Nanobody variants against a Bacteroidales polymerase beta nucleotidyltransferase domain-containing protein

Target sequence: MYGLTDNELEKLCNLFRKHEEIEQAVLYGSRAKGNFKPFSDIDITLMGDRLTYNTLSSLSDEIDDLLLPYSVDLSIYGKLKNADLLEHIHRMGIPIFSRPSN

Starting nanobody, numbered sequentially: QVQLVESGGGLVQAGGSLRLSCAASGFISSNYNWAWFRRAPGKEREFVAAIFDPGGLIFYTDSVKGRFTISRDHAKNTVSLQMNSLRPEDTAVYYCATSDPSRRKTYWGQGTRVTVSA

Predicted complex (target, then binder):
């Protein structure tokens, strides 16, 4: 899945599970969408009403500690405003994590 | 090779309802994302709604939330858009799209016209 092994995906999902405010995570392609950050290899947007920048900061540190062979960029879906990026996510996103209801 | 055919467009008065349908021919796995886009005369294509397979994650643009409902029928290889409380600004050609994110391939329908009169 876009350069992620099953093992790497499981490691990411374990980190997502630890942060209860994360309801969904959607993986999308890198570099394909205009003028946003060209340096990330893997882009993940997170969904959940209680997400904060503190969540992203903590998660980024934890992901760095995984020592993956690529960079990961995180965003909060509800705060994205770029129309071209949103169109790309809506067409090409891959749900990689979903928190069970209740 | 995948072909998409939209149907259900037409002329309707403001406040009315239409149901759009999009049928796929050819083989489609359960790992495809489905979306509706629209193009009003003289404007760029804009996103309306999406539903992802698997998992059923759904997205709507703000202007249609609460009025439009996207749904998926895996057995019939169709996606539908129920449009309620229609407004003149919903007038557009509506396009169905389905995407295979793993192959970075998108298939588009030819569109169905929706006209909402005041």
């Amino acid at each position: 899945m876009y350069g992620l092994t099953d093992n790497e995906l499981e490691k990411l999902c374990n980190l997502f599970r630890k942060h209860e405010e994360i309801e969904q995570a959607v993986l999308y392609g890198s570099r394909a969408k205009g003028n946003f950050k060209p340096f990330s290899d893997i882009d993940i947007t997170l969904m959940g009403d209680r997400l904060t920048y503190n969540t992203l900061s903590s998660l980024s540190d934890e992901i760095d500690d995984l020592l993956l062979p690529y960079s990961v960029d995180l965003s909060i879906y509800g705060k994205l405003k770029n129309a071209d990026l949103l169109e790309h996510i809506h067409r090409m996103g891959i749900p990689i994590f979903s928190r069970p209801s209740n | 090779q995948v072909q998409l055919v939209e149907s259900g467009g037409g002329l309707v008065q403001a406040g009315g309802s239409l149901r759009l349908s999009c049928a796929a021919s050819g083989f489609i796995s359960s790992n495809y994302n489905w979306a509706w886009f629209r193009r009003a005369p003289g404007k760029e294509r804009e996103f309306v709604a999406a539903i992802f397979d698997p998992g059923g994650l759904i997205f709507y643009t703000d202007s249609v939330k609460g009025r439009f409902t996207i749904s998926r029928d895996h057995a019939k290889n169709t996606v539908s858009l129920q449009m309620n409380s229609l407004r003149p600004e919903d007038t557009a050609v509506y396009y169905c799209a389905t995407s295979d994110p793993s192959r970075r391939k998108t298939y588009w329908g030819q569109g169905t016209r929706v006209t909402v009169s005041a």

All structures and binding outcomes here are computational predictions, and none has been measured.

Problem: The starting binder is the current lead. Its CDR3 residue S99 rests against target R91 and M92, while its K105 grazes M92. What do S99Y and K105L do together?

Solution: Predicted affinity decreases sharply, and the mutant cannot be placed reliably on the target. Tyrosine may be too large for the serine's space, though the two mutations are not separated here.

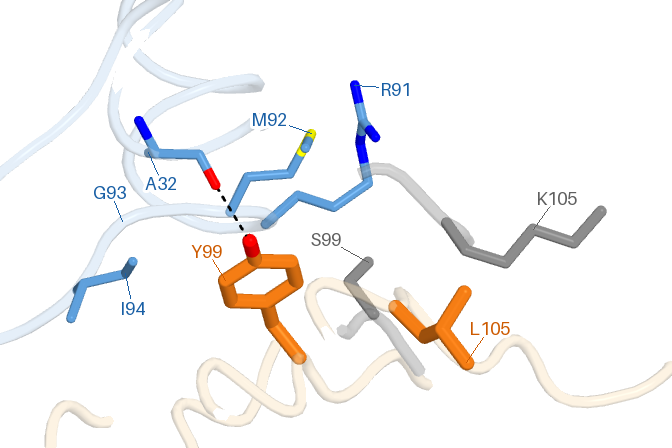
S99Y and K105L near target R91 and M92, with old side chains gray, new ones orange and target residues blue. Dashes in these pictures mark polar contacts in a single prediction; the description keeps to bonds found in a majority of the models.

Problem: How does S99Q fare alone, replacing the same serine beside target R91 and M92?

Solution: It scores far below the current lead, with no dependable binding geometry. Glutamine is polar like serine but longer, which suggests that space here is limited.

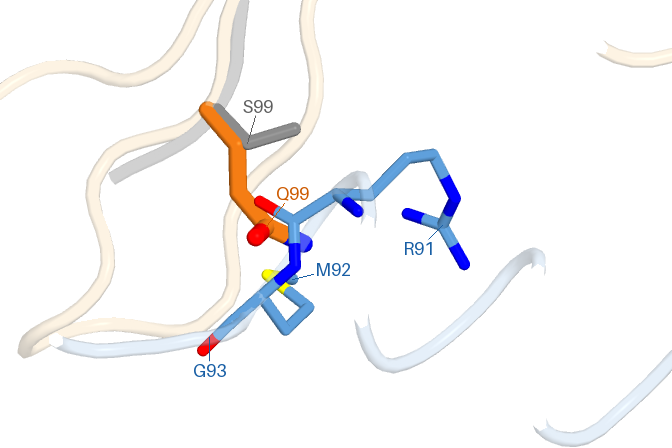
S99Q overlaid on the lead's pose, beside target R91, M92 and G93.

Problem: In CDR1, N33 contacts target R91 and hydrogen-bonds to the backbone of R91 and G93. In CDR3, T106 hydrogen-bonds to target R91, and S102 has no steady partner. What follows from N33D, S102A and T106V?

Solution: The predicted effect is strongly negative, and the pose becomes uncertain. Aspartate lacks asparagine's hydrogen-bond donor and valine lacks threonine's hydroxyl, so either loss could be responsible.

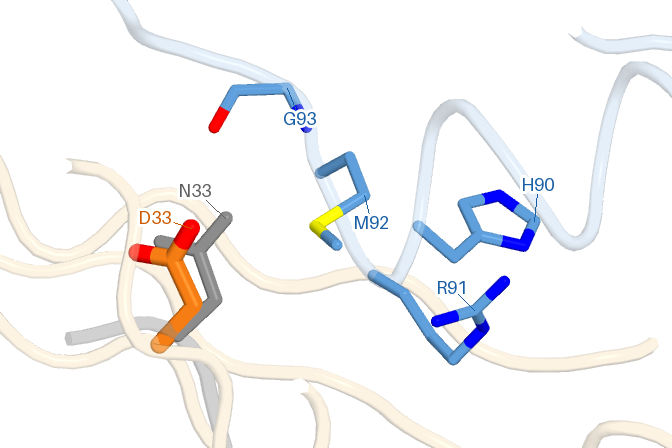
N33D overlaid on the lead's pose, near target R91 and G93.

Problem: L57 in CDR2 lies against target Q24 and M47. Binder S99 meets target R91 and M92, and R104 in CDR3 brushes target Y2 and M92. What about L57V, S99E and R104P?

Solution: Predicted affinity is much lower, and no convincing complex forms. Glutamate may crowd position 99, but the shorter valine or proline's backbone constraint could also contribute.

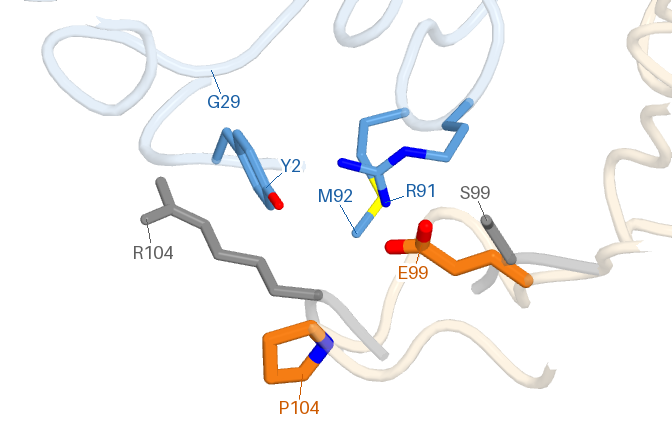
S99E and R104P overlaid on the lead's pose, near target Y2, R91 and M92.

Problem: P54 in CDR2 just reaches target P95, and P101 in CDR3 sits against target M92 and I94. How do P54V and P101V compare?

Solution: Predicted affinity increases, and this mutant becomes the current lead. Both valines keep the prolines' contacts, and binder L57 gains contact with target P95. Removing the prolines may let the loops settle while staying hydrophobic, but neither mutation can be credited alone.

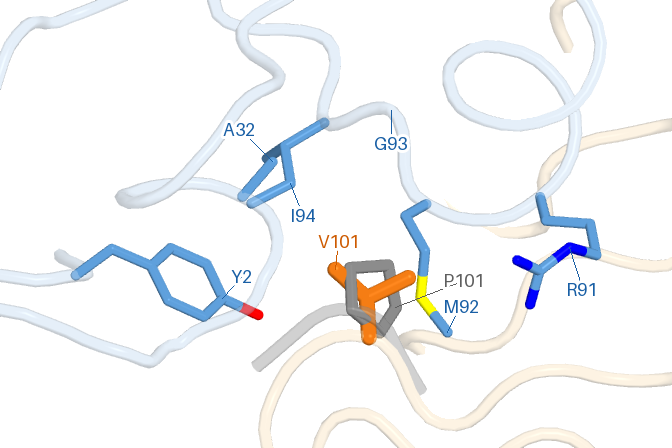
P101V beside target M92 and I94.

Problem: Binder N33 hydrogen-bonds to the target backbone at R91 and G93, and binder V54 grazes target P95. What is the effect of N33S with V54I?

Solution: The pair scores far below the current lead and has no reliable pose. Serine may be too short to preserve those bonds, although the larger isoleucine could also interfere.

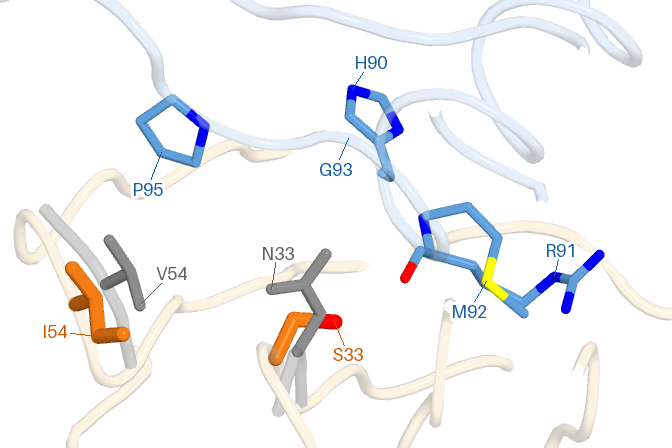
N33S and V54I overlaid on the lead's pose, near target R91, G93 and P95.

Problem: F52 in CDR2 lies against target H90, G93 and P95, while binder N33 and S99 engage the stretch around target R91. What happens with N33V, F52L and S99D?

Solution: Predicted affinity decreases greatly, leaving the binder's placement unresolved. Losing an amide, losing an aromatic ring and adding a charge are all plausible causes.

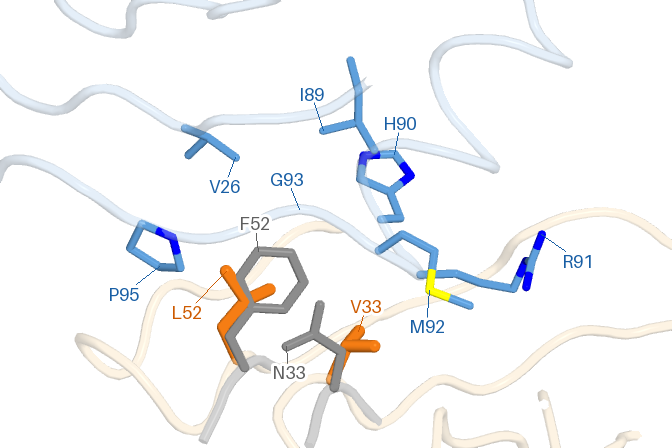
F52L and N33V overlaid on the lead's pose, near target H90, G93 and P95.

Problem: What does F52V alone do, replacing the ring that meets target H90, G93 and P95?

Solution: Its predicted effect is strongly negative, and no trustworthy pose emerges. A short, branched valine probably cannot cover the surface that phenylalanine spans.

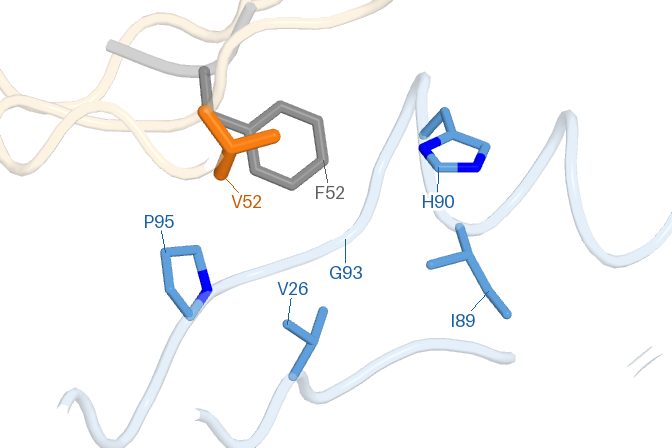
F52V beside target H90, G93 and P95.

Problem: Y32 in CDR1 has no steady target contact. Binder V101 rests on target M92 and I94, and binder K105 grazes M92. How do Y32I, V101P and K105V fare?

Solution: Predicted affinity is higher, making this the current lead. The pose shifts: the restored P101 meets target R91, which V105 also brushes, while I32 has no steady partner. Binder N33 trades its earlier contacts for a hydrogen bond to the backbone of target H90. In the framework, F37 gains contact with target A83, and R45 forms a salt bridge with target D84. The new seating may explain the gain, but no single mutation is isolated.

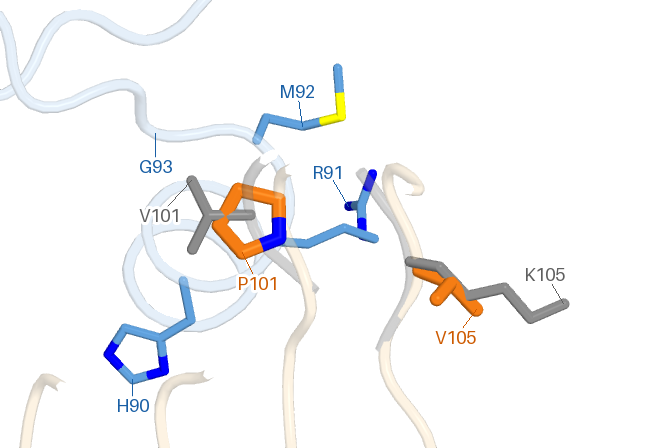
V101P and K105V near target R91 and M92, with the previous binder overlaid on the new pose.

Problem: A35 in CDR1 makes only glancing contact with target H90. What does adding a hydroxyl through A35S do?

Solution: The mutant scores above the current lead and replaces it. Serine touches H90 just as lightly, while binder R104 loses hydrogen bonds to the backbone of target A32 and K33, along with its packing against K33. These contacts do not explain the gain.

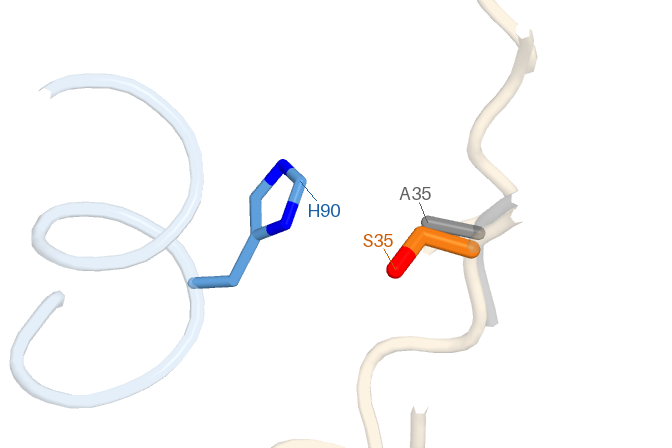
A35S beside target H90.

Problem: In CDR2, V54 now rests on target P95, and F59 lies against target M47, Y77 and G78. What comes of V54H with F59I?

Solution: Predicted affinity is far lower. H54 makes a backbone hydrogen bond to target Q24 but leaves P95. I59 keeps target Y77 and gains G48 but loses M47 and G78, while framework F47 also reaches Y77. The lost nonpolar packing probably outweighs these additions, though either mutation could dominate.

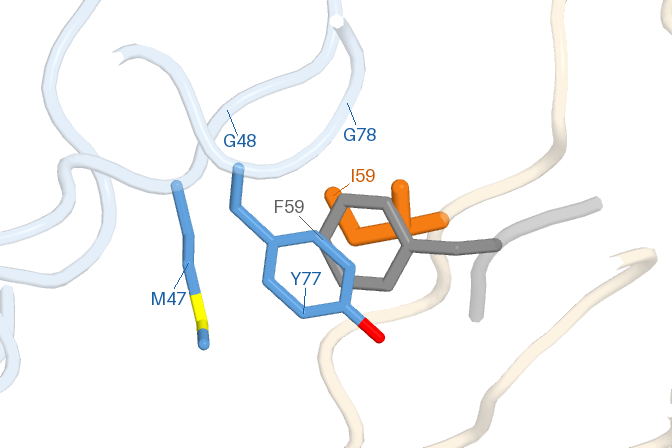
F59I among target M47, G48, Y77 and G78.

Problem: Binder N33 hydrogen-bonds to the backbone of target H90. A50 in CDR2 skims target Y77 and H90, and D100 in CDR3 skims target R91. What about N33R, A50Q and D100S?

Solution: The predicted effect is strongly negative, with no well-defined complex. Arginine and glutamine may overfill the space around target H90, and a cost from D100S cannot be excluded.

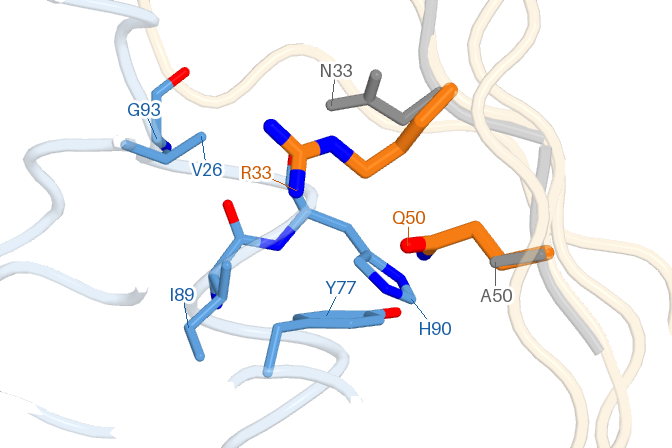
N33R and A50Q overlaid on the lead's pose, near target Y77 and H90.

Problem: Binder P101 now lightly touches the target from H90 through I94. How does P101Q compare?

Solution: It scores far below the current lead. Glutamine hydrogen-bonds to the backbone of target R91 and contacts M92 and I94, but the pose shifts. Binder N33 returns from target H90 to R91 and G93, and binder F37 loses target A83 and H90. The local gains seem to cost a better overall seating.

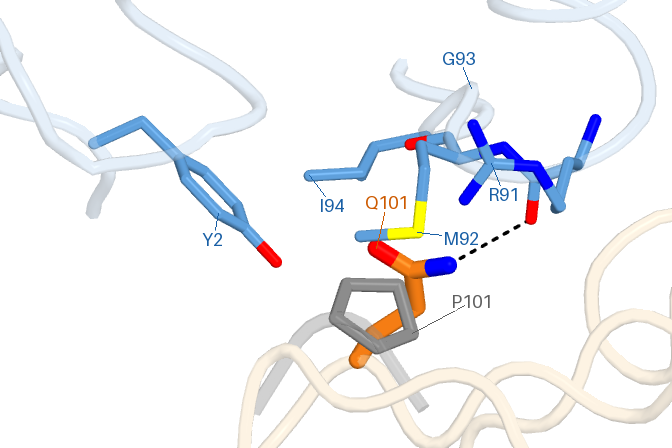
P101Q near target R91, M92 and I94, with the lead overlaid on the new pose.

Problem: Binder F52 now nestles against target M47, Y77 and H90. What does F52L do alone?

Solution: Predicted affinity decreases. Leucine contacts target G93 and P95 instead, in a shifted pose. Binder N33 bonds to the target backbone at R91 and G93 rather than H90, and binder F37 exchanges target A83 and H90 for R91. Hydrophobicity alone appears insufficient without the broad, flat ring.

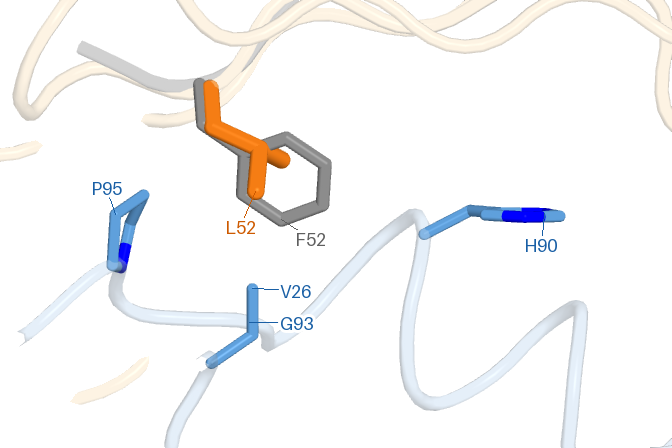
F52L near target H90, G93 and P95, with the lead overlaid on the new pose.

Problem: F52Y adds a hydroxyl to that same ring beside target M47, Y77 and H90. What is its effect?

Solution: Predicted affinity is much lower. Tyrosine keeps target M47 and H90 but exchanges Y77 for V26. Binder V54 moves from target P95 to Q24, and binder F37 loses target H90. The hydroxyl probably fits poorly in this largely nonpolar site and disturbs neighboring packing.

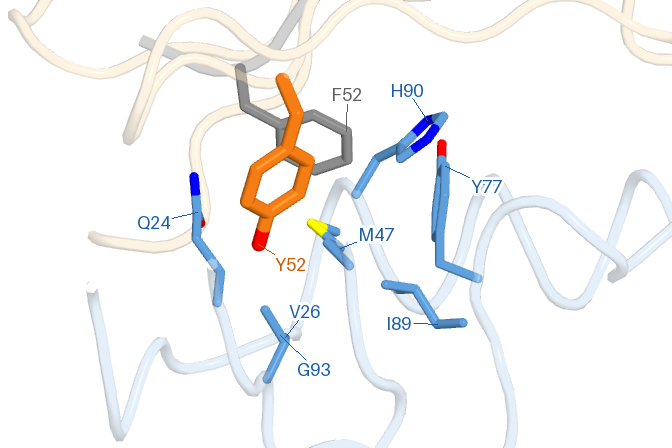
F52Y among target V26, M47, Y77 and H90.

Problem: Binder S99 now sits against target H90. How does S99Y fare alone in this setting?

Solution: The mutant scores far below the current lead and cannot be positioned with confidence. As with glutamine, the likely difficulty is excess bulk.

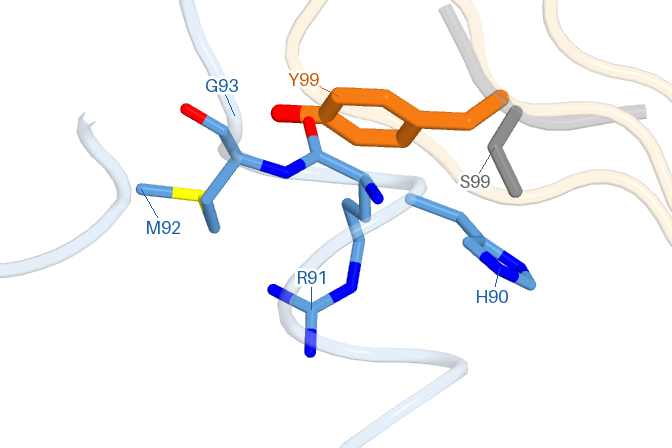
S99Y overlaid on the lead's pose, near target H90, R91 and M92.

The best design in the series carries Y32I, A35S, P54V and K105V. Its interface is modelled with confidence, and its predicted affinity is far higher than that of the starting binder.

Final sequence: QVQLVESGGGLVQAGGSLRLSCAASGFISSNINWSWFRRAPGKEREFVAAIFDVGGLIFYTDSVKGRFTISRDHAKNTVSLQMNSLRPEDTAVYYCATSDPSRRVTYWGQGTRVTVSA

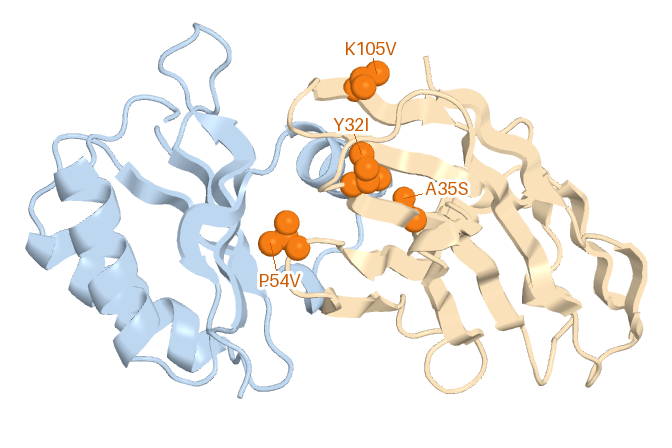
The final complex, with the target pale blue, the binder pale orange and side chains that differ from the start as orange spheres.

The predictions favor a binder seated around the target helix that carries H90. Binder N33 supplies an amide to bond with the H90 backbone, and a small S99 fits against the same residue. Aromatic framework residues F37, F47 and W108 together cover target A83, L86, E87 and H90. The binder's positive R45 pairs with target D84, its T106 hydrogen-bonds to target E87, and its R104 rests on target M92.

In CDR2, the predictions favor nonpolar side chains: phenylalanines at 52 and 59 against target M47 and Y77, V54 against target P95, and L57 against target E23, Q24 and M47. Single mutations support S35, F52, S99 and, in the final pose, P101, while the other preferences rest on combined mutations or modelled contacts. The predictions argue against enlarging position 99, shrinking or hydroxylating F52, probably replacing N33, and gaining a local hydrogen bond at the expense of the wider fit.